The target, a large polyvalent protein associated domain-containing protein from Bacillota, poses a mixed chemical problem. Its site sets methionine, leucine and aromatic side chains beside loops rich in aspartate, so a binder must cover nonpolar surface while accommodating charges that prefer water. All structures and binding effects described here are computed, not measured.

Target sequence: MTSIYYQANRSYPLTQSEQEQVAQILKECEKSYPFPERGEALRQYSYDPADPACIFSGSAKLPYPYDDDDETMEMQTEALFFLIEWLTSVRRVIPDAQWDASLEDVELIWDEENGYRLMTNEEYEDYY

Starting minibinder, 92 residues: SRRAQRLRAAAILAALSFRSSGGRDPRKYMVRLFIAIGKDVTKEELEEAFELLYLELGAEGFRIVKRAFREVARELGMEEKLEEVLEKFRNI

Here is the predicted structure of the unmutated complex.
């Protein structure tokens, strides 16, 4: 099962305005998600008091395959790009947090102008 | 470009899926990778995809998927393009 994972850390909680904007983004992400029967839109984990600096976190499962379904890779690719665009929207609500986001163990790169993207081959080689 | 990112995503997803299966059925994932990238893939694009497979799977995993992809390319009539690209990975 392949998922994206994300979290934001900051020393103070989400403001009321930030909470409302994030909730709206998650709601619209779920409404427009292309594969709701097989995968997950962006989700938010419940607050964990053992990690109080983590003000937003979650995961989203990419569409799982039917047995021998040749279309699974294309669905997963489409879902991945959908999700990182919506995650970009969430990060822009909380731009001063320290963000981590990944596709399993593969880091997602933040580009201030264009939002989240996959690493280039050069970045991949340097990172690992 | 959007095409380059989609090809890169397909390669990474194929690698992660193959690894998650415990290294089983490499042909299944290479067929799926080929379908996602298509017959019109350029040599440069295919090389980029294979670099990502190597980086994610390591040398041993890459050798296994390379063999499987050769079989798929033979069936699809793409052997020449594939072998030209694979020459750059001959030491793996």
């Amino acid at each position: 099962m392949t998922s994206i994972y994300y979290q934001a850390n900051r020393s103070y909680p989400l403001t009321q305005s930030e909470q409302e904007q994030v909730a709206q983004i998650l709601k619209e992400c779920e409404k427009s998600y292309p594969f709701p029967e097989r995968g997950e839109a962006l989700r938010q984990y419940s607050y964990d008091p053992a990690d109080p600096a983590c003000i937003f976190s979650g995961s989203a499962k990419l569409p799982y395959p039917y047995d021998d379904d040749d279309e699974t890779m294309e669905m997963q690719t489409e879902a991945l790009f959908f999700l990182i665009e919506w995650l970009t929207s969430v990060r822009r609500v909380i731009p001063d947090a320290q963000w981590d986001a990944s596709l399993e163990d593969v880091e997602l790169i933040w580009d201030e102008e264009n939002g989240y993207r996959l690493m280039t081959n050069e970045e991949y080689e340097d990172y690992y | 470009s959007r095409r380059a990112q989609r090809l890169r995503a397909a390669a990474i997803l194929a690698a992660l899926s193959f690894r998650s299966s415990g290294g089983r059925d490499p042909r299944k994932y290479m067929v799926r990778l080929f379908i996602a990238i298509g017959k019109d893939v350029t040599k440069e694009e295919l090389e980029e995809a294979f670099e990502l497979l190597y980086l994610e799977l390591g040398a041993e995993g890459f050798r296994i998927v390379k063999r499987a992809f050769r079989e798929v390319a033979r069936e699809l009539g793409m052997e020449e393009k594939l072998e030209e690209v694979l020459e750059k990975f001959r030491n793996i």

Each variant mutates the incumbent, the best binder so far, and its mutations carry forward only if it becomes the new incumbent.

## Variant 1

What does L to Q at position 13, in helix 1, do?

Result: Predicted affinity falls. Binder L13 lies against target M73, Q76, T77 and L103. The variant cannot be placed reliably on the target, but a polar amide probably suits this largely nonpolar patch poorly.

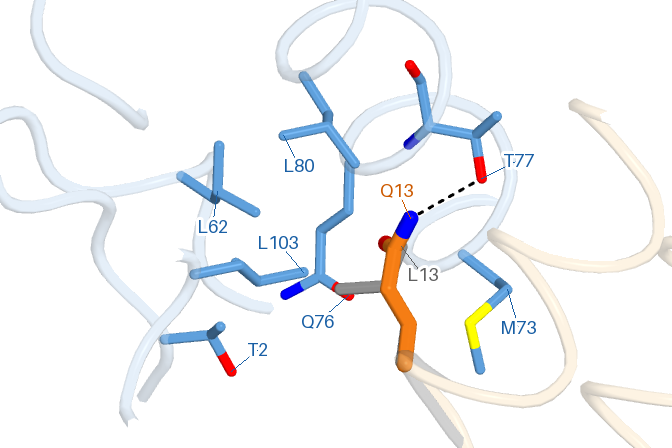
L to Q at position 13, with the old side chain gray, the new one orange, and target residues including M73, Q76 and L103 blue. In every panel, a dashed line is a polar contact in that particular model; the description keeps to bonds found in a majority of the models.

## Variant 2

How does the binder fare with L to Q at position 16 and L to I at position 55?

Result: It scores far below the incumbent. Binder L16, in helix 1, meets target L103 and E104, while binder L55, in helix 3, rests on target Y124. No dependable bound structure emerges; added polarity, altered branching or both could be responsible.

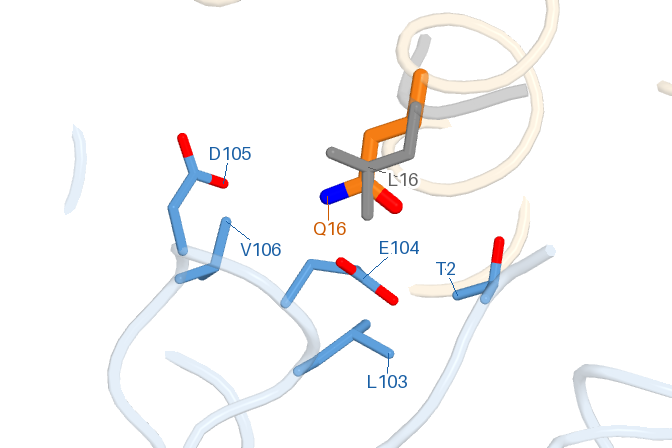
L to Q at position 16, near target L103, E104 and D105.

## Variant 3

What follows from E to M at position 56, in helix 3?

Result: Predicted affinity rises sharply, and this variant becomes the incumbent. Binder E56 hydrogen-bonds to target Y124 but sits near the negative charge of target D105. Methionine gives up that bond and still lies against the tyrosine. Relief of charge repulsion likely outweighs the lost bond.

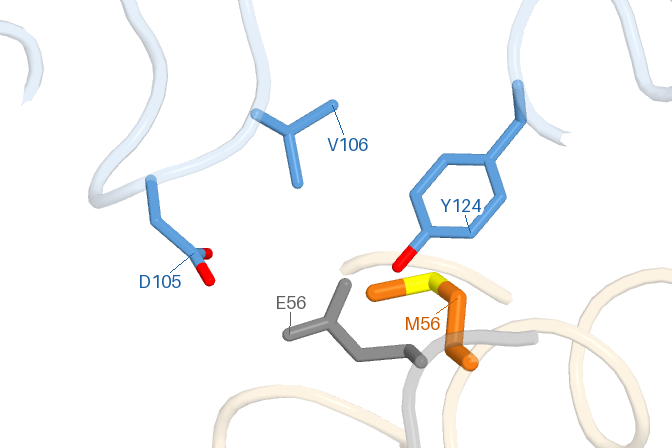
E to M at position 56, with target D105, V106 and Y124.

## Variant 4

What about Q to I at position 5 with E to T at position 48?

Result: Predicted affinity holds about level. In helix 1, isoleucine keeps glutamine's contact with target F81 but loses its hydrogen bond to the target L118 backbone. In helix 3, position 48 bonds to target N121 through its own backbone, which threonine preserves.

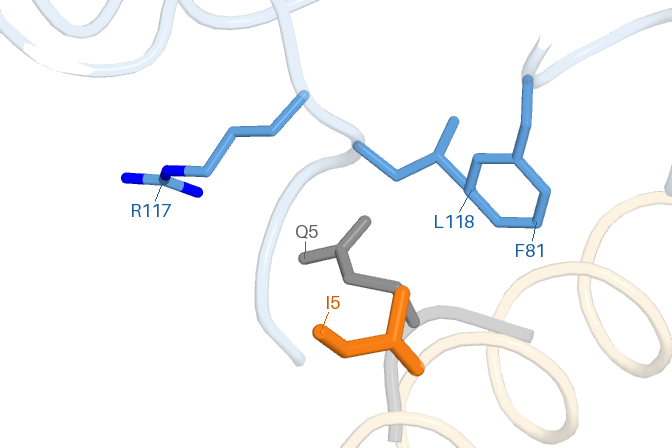
Q to I at position 5, beside target F81, R117 and L118.

## Variant 5

What happens with L to T at position 13 and E to P at position 51?

Result: Predicted affinity falls steeply. The shorter threonine only grazes target M73, Q76 and L103, which leucine covers. Proline loses glutamate's hydrogen bond to target N121 and may distort helix 3. Binder R8 also loses its hold on target M119 and T120, so the disruption reaches beyond the mutated positions.

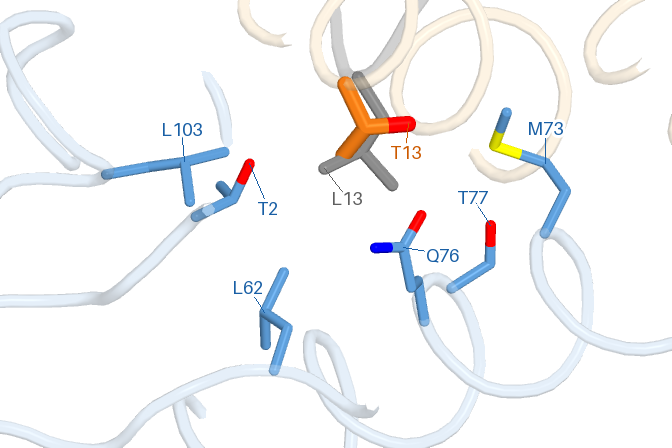
L to T at position 13, among target L62, M73, Q76 and L103.

## Variant 6

How do R to L at position 32 and E to D at position 48 compare with the incumbent?

Result: The two designs score about the same. In helix 2, leucine rests on target D70 and M73 as arginine does, suggesting that the positive charge is dispensable. Aspartate retains the backbone bond to target N121, and binder A10 gains contact with target M73.

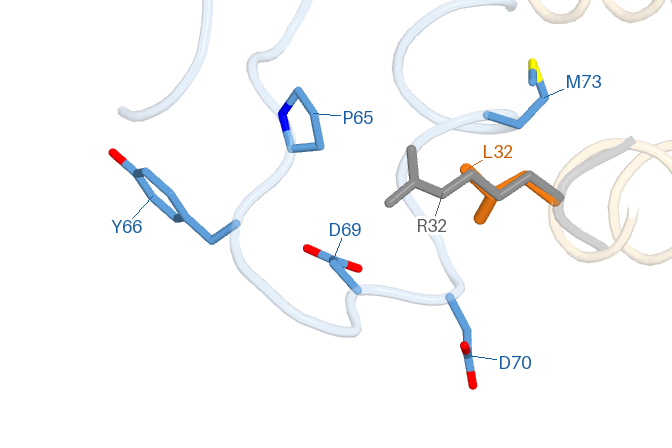
R to L at position 32, near target D70 and M73.

## Variant 7

What comes of L to M at position 13 with L to T at position 55?

Result: The variant scores far below the incumbent. Methionine meets target Q76 and T77 but lets go of M73 and L103, hinting that shape matters as well as hydrophobicity. Threonine keeps target Y124 and E125 but loses N121, and binder E51 no longer bonds to that asparagine.

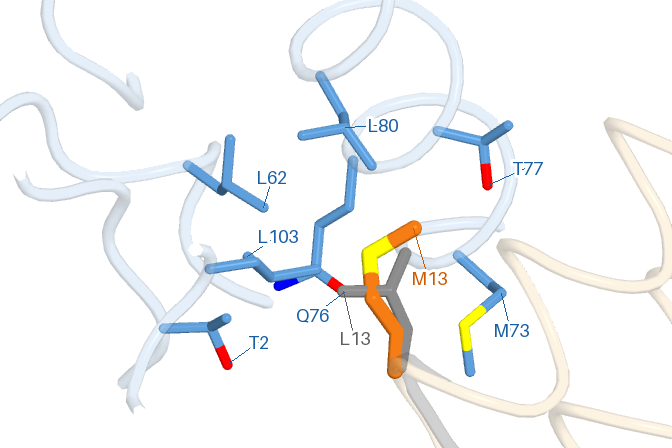
L to M at position 13, with target M73, Q76, T77 and L103.

## Variant 8

What if R to L at position 32 accompanies I to Q at position 92?

Result: Predicted affinity is essentially unchanged. Leucine again preserves the contacts with target D70 and M73. Position 92, at the binder's end, has no lasting target contact with either side chain.

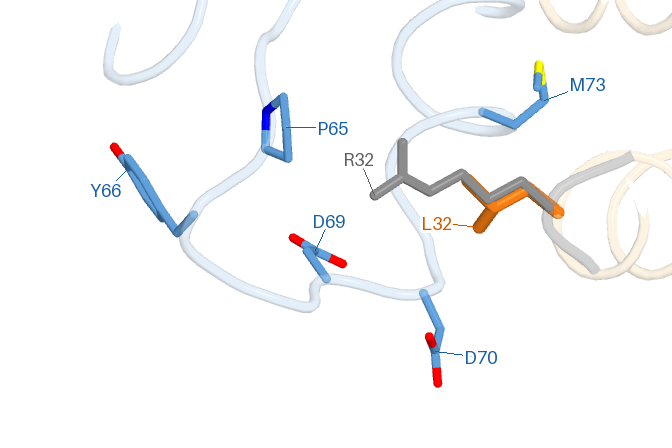
R to L at position 32, beside target D69, D70 and M73.

## Variant 9

What is the effect of I to R at position 35 and R to E at position 90?

Result: The variant roughly ties the incumbent. In helix 2, binder R35 keeps isoleucine's contact with target D70 and adds a salt bridge, whose benefit may be offset by the cost of shedding water. Binder A10 gains contact with target M73, while loop position 90 stays outside the interface.

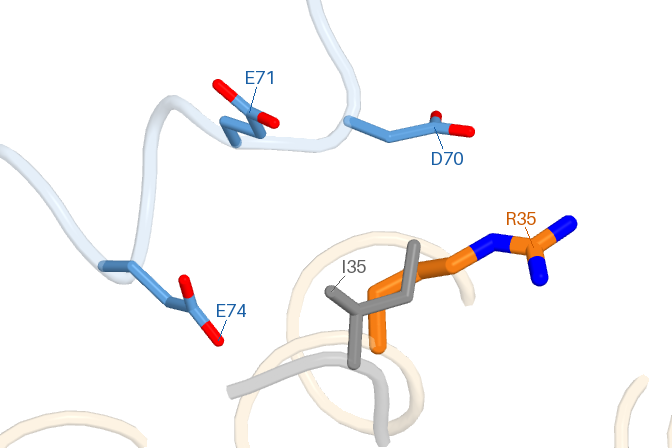
I to R at position 35, near target D70, E71 and E74.

## Variant 10

How does E to Q at position 48 perform?

Result: Predicted affinity stays about the same. Glutamine keeps the backbone bond to target N121 and adds a side-chain hydrogen bond to it, which may merely replace a bond to water.

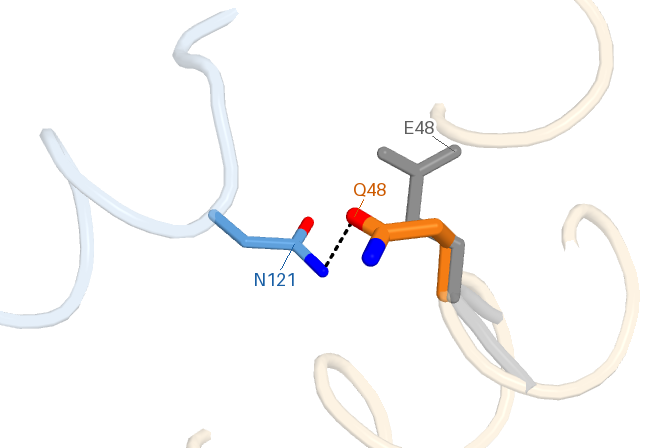
E to Q at position 48, beside target N121.

## Variant 11

What do L to V at position 52 and L to T at position 55 do together?

Result: Predicted affinity falls. Both helix 3 leucines lie against target N121 and Y124. Valine only brushes the asparagine, and threonine retains just target Y124 and E125. Binder E48 and E51 also lose their bonds to target N121, so the longer leucines may help seat these polar neighbors.

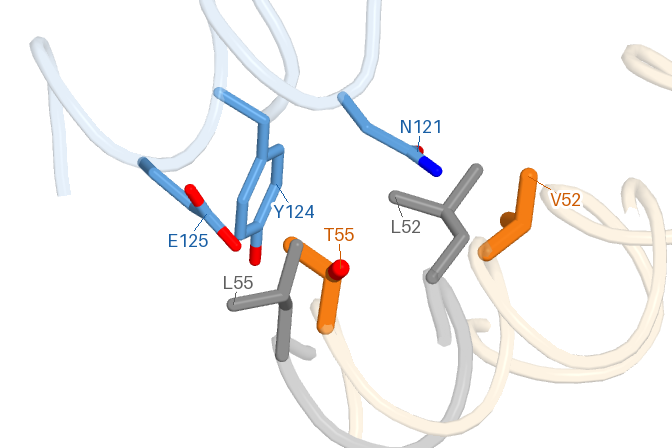
L to V at position 52 and L to T at position 55, with target N121, Y124 and E125.

## Variant 12

Where does I to R at position 35 rank when paired with G to A at position 61?

Result: It scores about level with the incumbent. Arginine again adds a salt bridge to target D70 without evident benefit. Neither glycine nor alanine at position 61, in helix 4, makes persistent target contact.

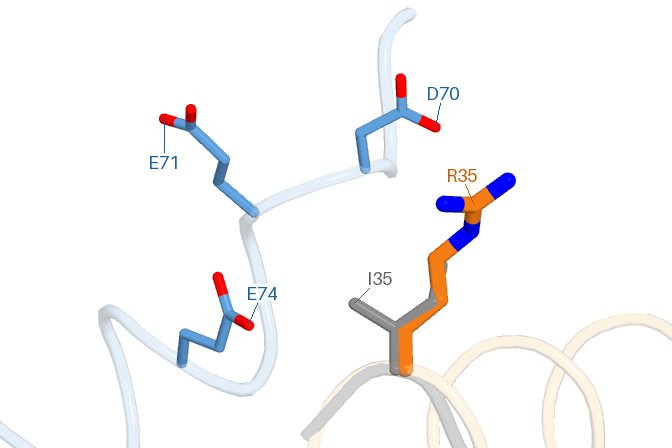
I to R at position 35, with target D70, E71 and E74.

## Variant 13

What happens with R to W at position 32 and L to F at position 33, both in helix 2?

Result: The variant scores above the incumbent and replaces it. Tryptophan keeps arginine's contacts with target D70 and M73, reaches D68 and T72, and hydrogen-bonds to the D69 backbone. Binder K28 gains a salt bridge to target D68, and binder A36 meets target E74. Position 33 only skims target M73 before and after, so the broad indole ring is the likelier contributor, though it is not tested alone.

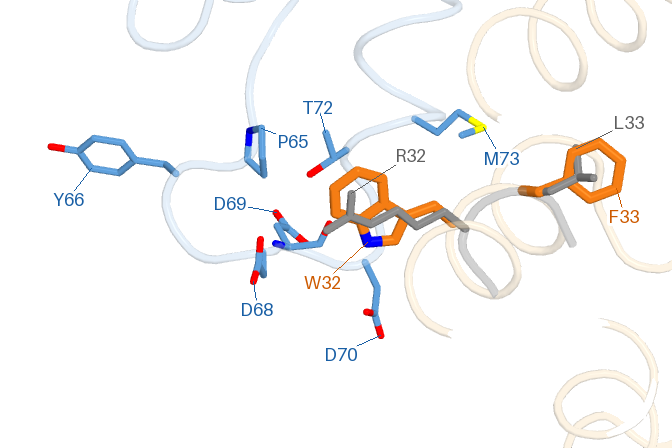
R to W at position 32 and L to F at position 33, near target D68, D69, D70, T72 and M73.

## Variant 14

What about R to V at position 6 with K to R at position 28?

Result: This pair scores below the incumbent. In helix 1, arginine's contact with target T77 dwindles to a graze with valine. In helix 2, binder R28 loses lysine's salt bridge to target D68 despite keeping the charge. Binder W32 and A36 lose target D68 and E74, respectively, and a new contact between binder R2 and target F81 apparently cannot compensate.

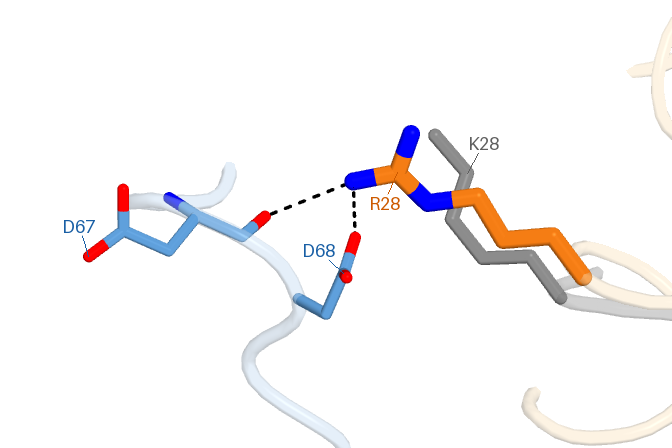
K to R at position 28, beside target D67 and D68.

## Variant 15

How does the binder respond to Q to W at position 5 and A to I at position 9?

Result: Predicted affinity falls sharply. Both helix 1 positions keep target F81, while tryptophan adds packing against target R117 and L118, and isoleucine against T77, L80 and L118. However, glutamine's bond to the target L118 backbone disappears, and binder W32 and A36 lose target D68 and E74. The extra bulk may shift the binder out of register.

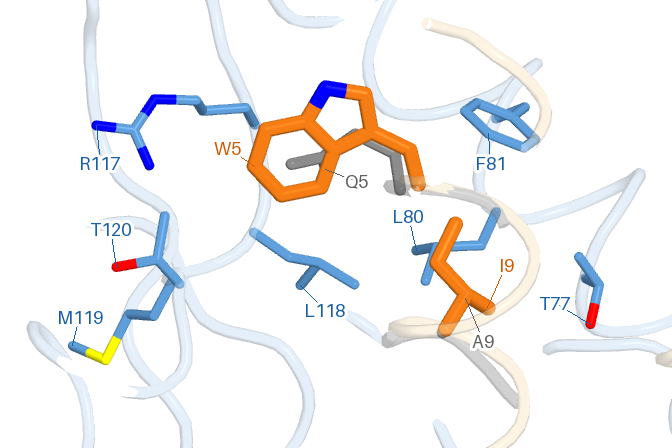
Q to W at position 5 and A to I at position 9, among target T77, L80, F81, R117 and L118.

## Variant 16

What follows from E to N at position 48 and F to S at position 69?

Result: Predicted affinity rises, making this the incumbent. Asparagine keeps the same backbone bond to target N121, and position 69, in helix 4, has no stable target contact either way. The contacts do not explain the gain.

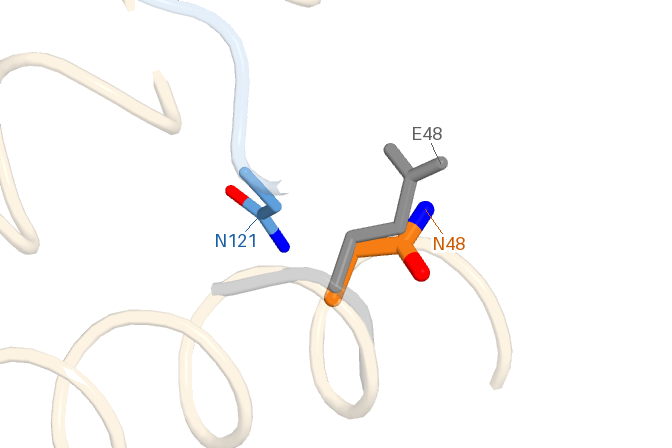
E to N at position 48, beside target N121.

## Variant 17

What comes of A to F at position 10 with F to L at position 33?

Result: Predicted affinity hardly moves. In helix 1, phenylalanine covers target M73, E74 and T77, a patch alanine scarcely reaches, while position 33 stays marginal. Binder L13 gains target T77, but binder A14 loses target M73, binder V31 loses target D70, and binder W32 loses its bond to target D69. Gains and losses plausibly cancel.

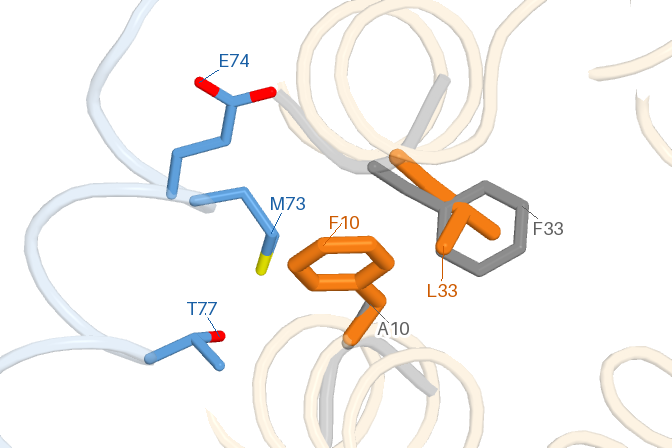
A to F at position 10 and F to L at position 33, with target M73, E74 and T77.

## What the predictions favor

Variant 16 is the best overall and scores far above the start. It carries E to M at position 56, R to W at position 32, L to F at position 33, E to N at position 48 and F to S at position 69.

Final sequence: SRRAQRLRAAAILAALSFRSSGGRDPRKYMVWFFIAIGKDVTKEELENAFELLYLMLGAEGFRIVKRASREVARELGMEEKLEEVLEKFRNI

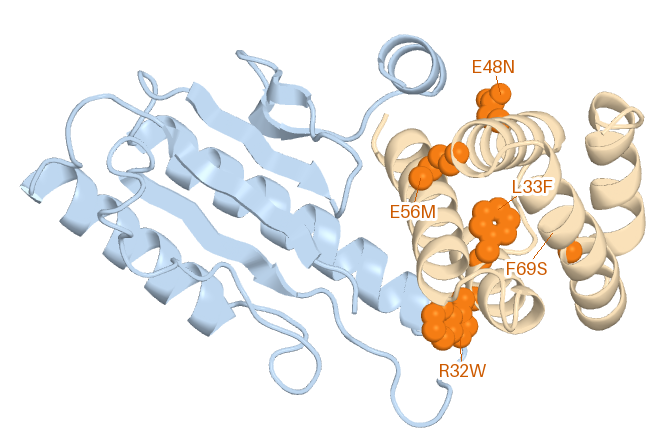
The final complex, with the target pale blue, the binder pale orange and side chains that differ from the start as orange spheres.

On helix 1, the predictions favor leucines at positions 13 and 16, covering the patch around target M73 and L103. They also favor keeping binder Q5 and the small A9 beside target F81, and binder R6 on target T77. On helix 2, they favor tryptophan at position 32 and lysine at position 28 against the acidic loop.

On helix 3, they favor leucines at positions 52 and 55 against target N121 and Y124, with binder E51 bonding to the asparagine, and uncharged methionine at position 56. Position 48 bonds through its backbone and accepts several polar side chains. Many of these preferences rest on paired mutations; those at positions 13 and 56 have the most direct support.

The predictions argue against a negative charge near target D105, polar or shorter replacements for the interface leucines, and enlarging positions 5 and 9 together. Extra contacts alone do not ensure higher predicted affinity, especially when existing ones are displaced.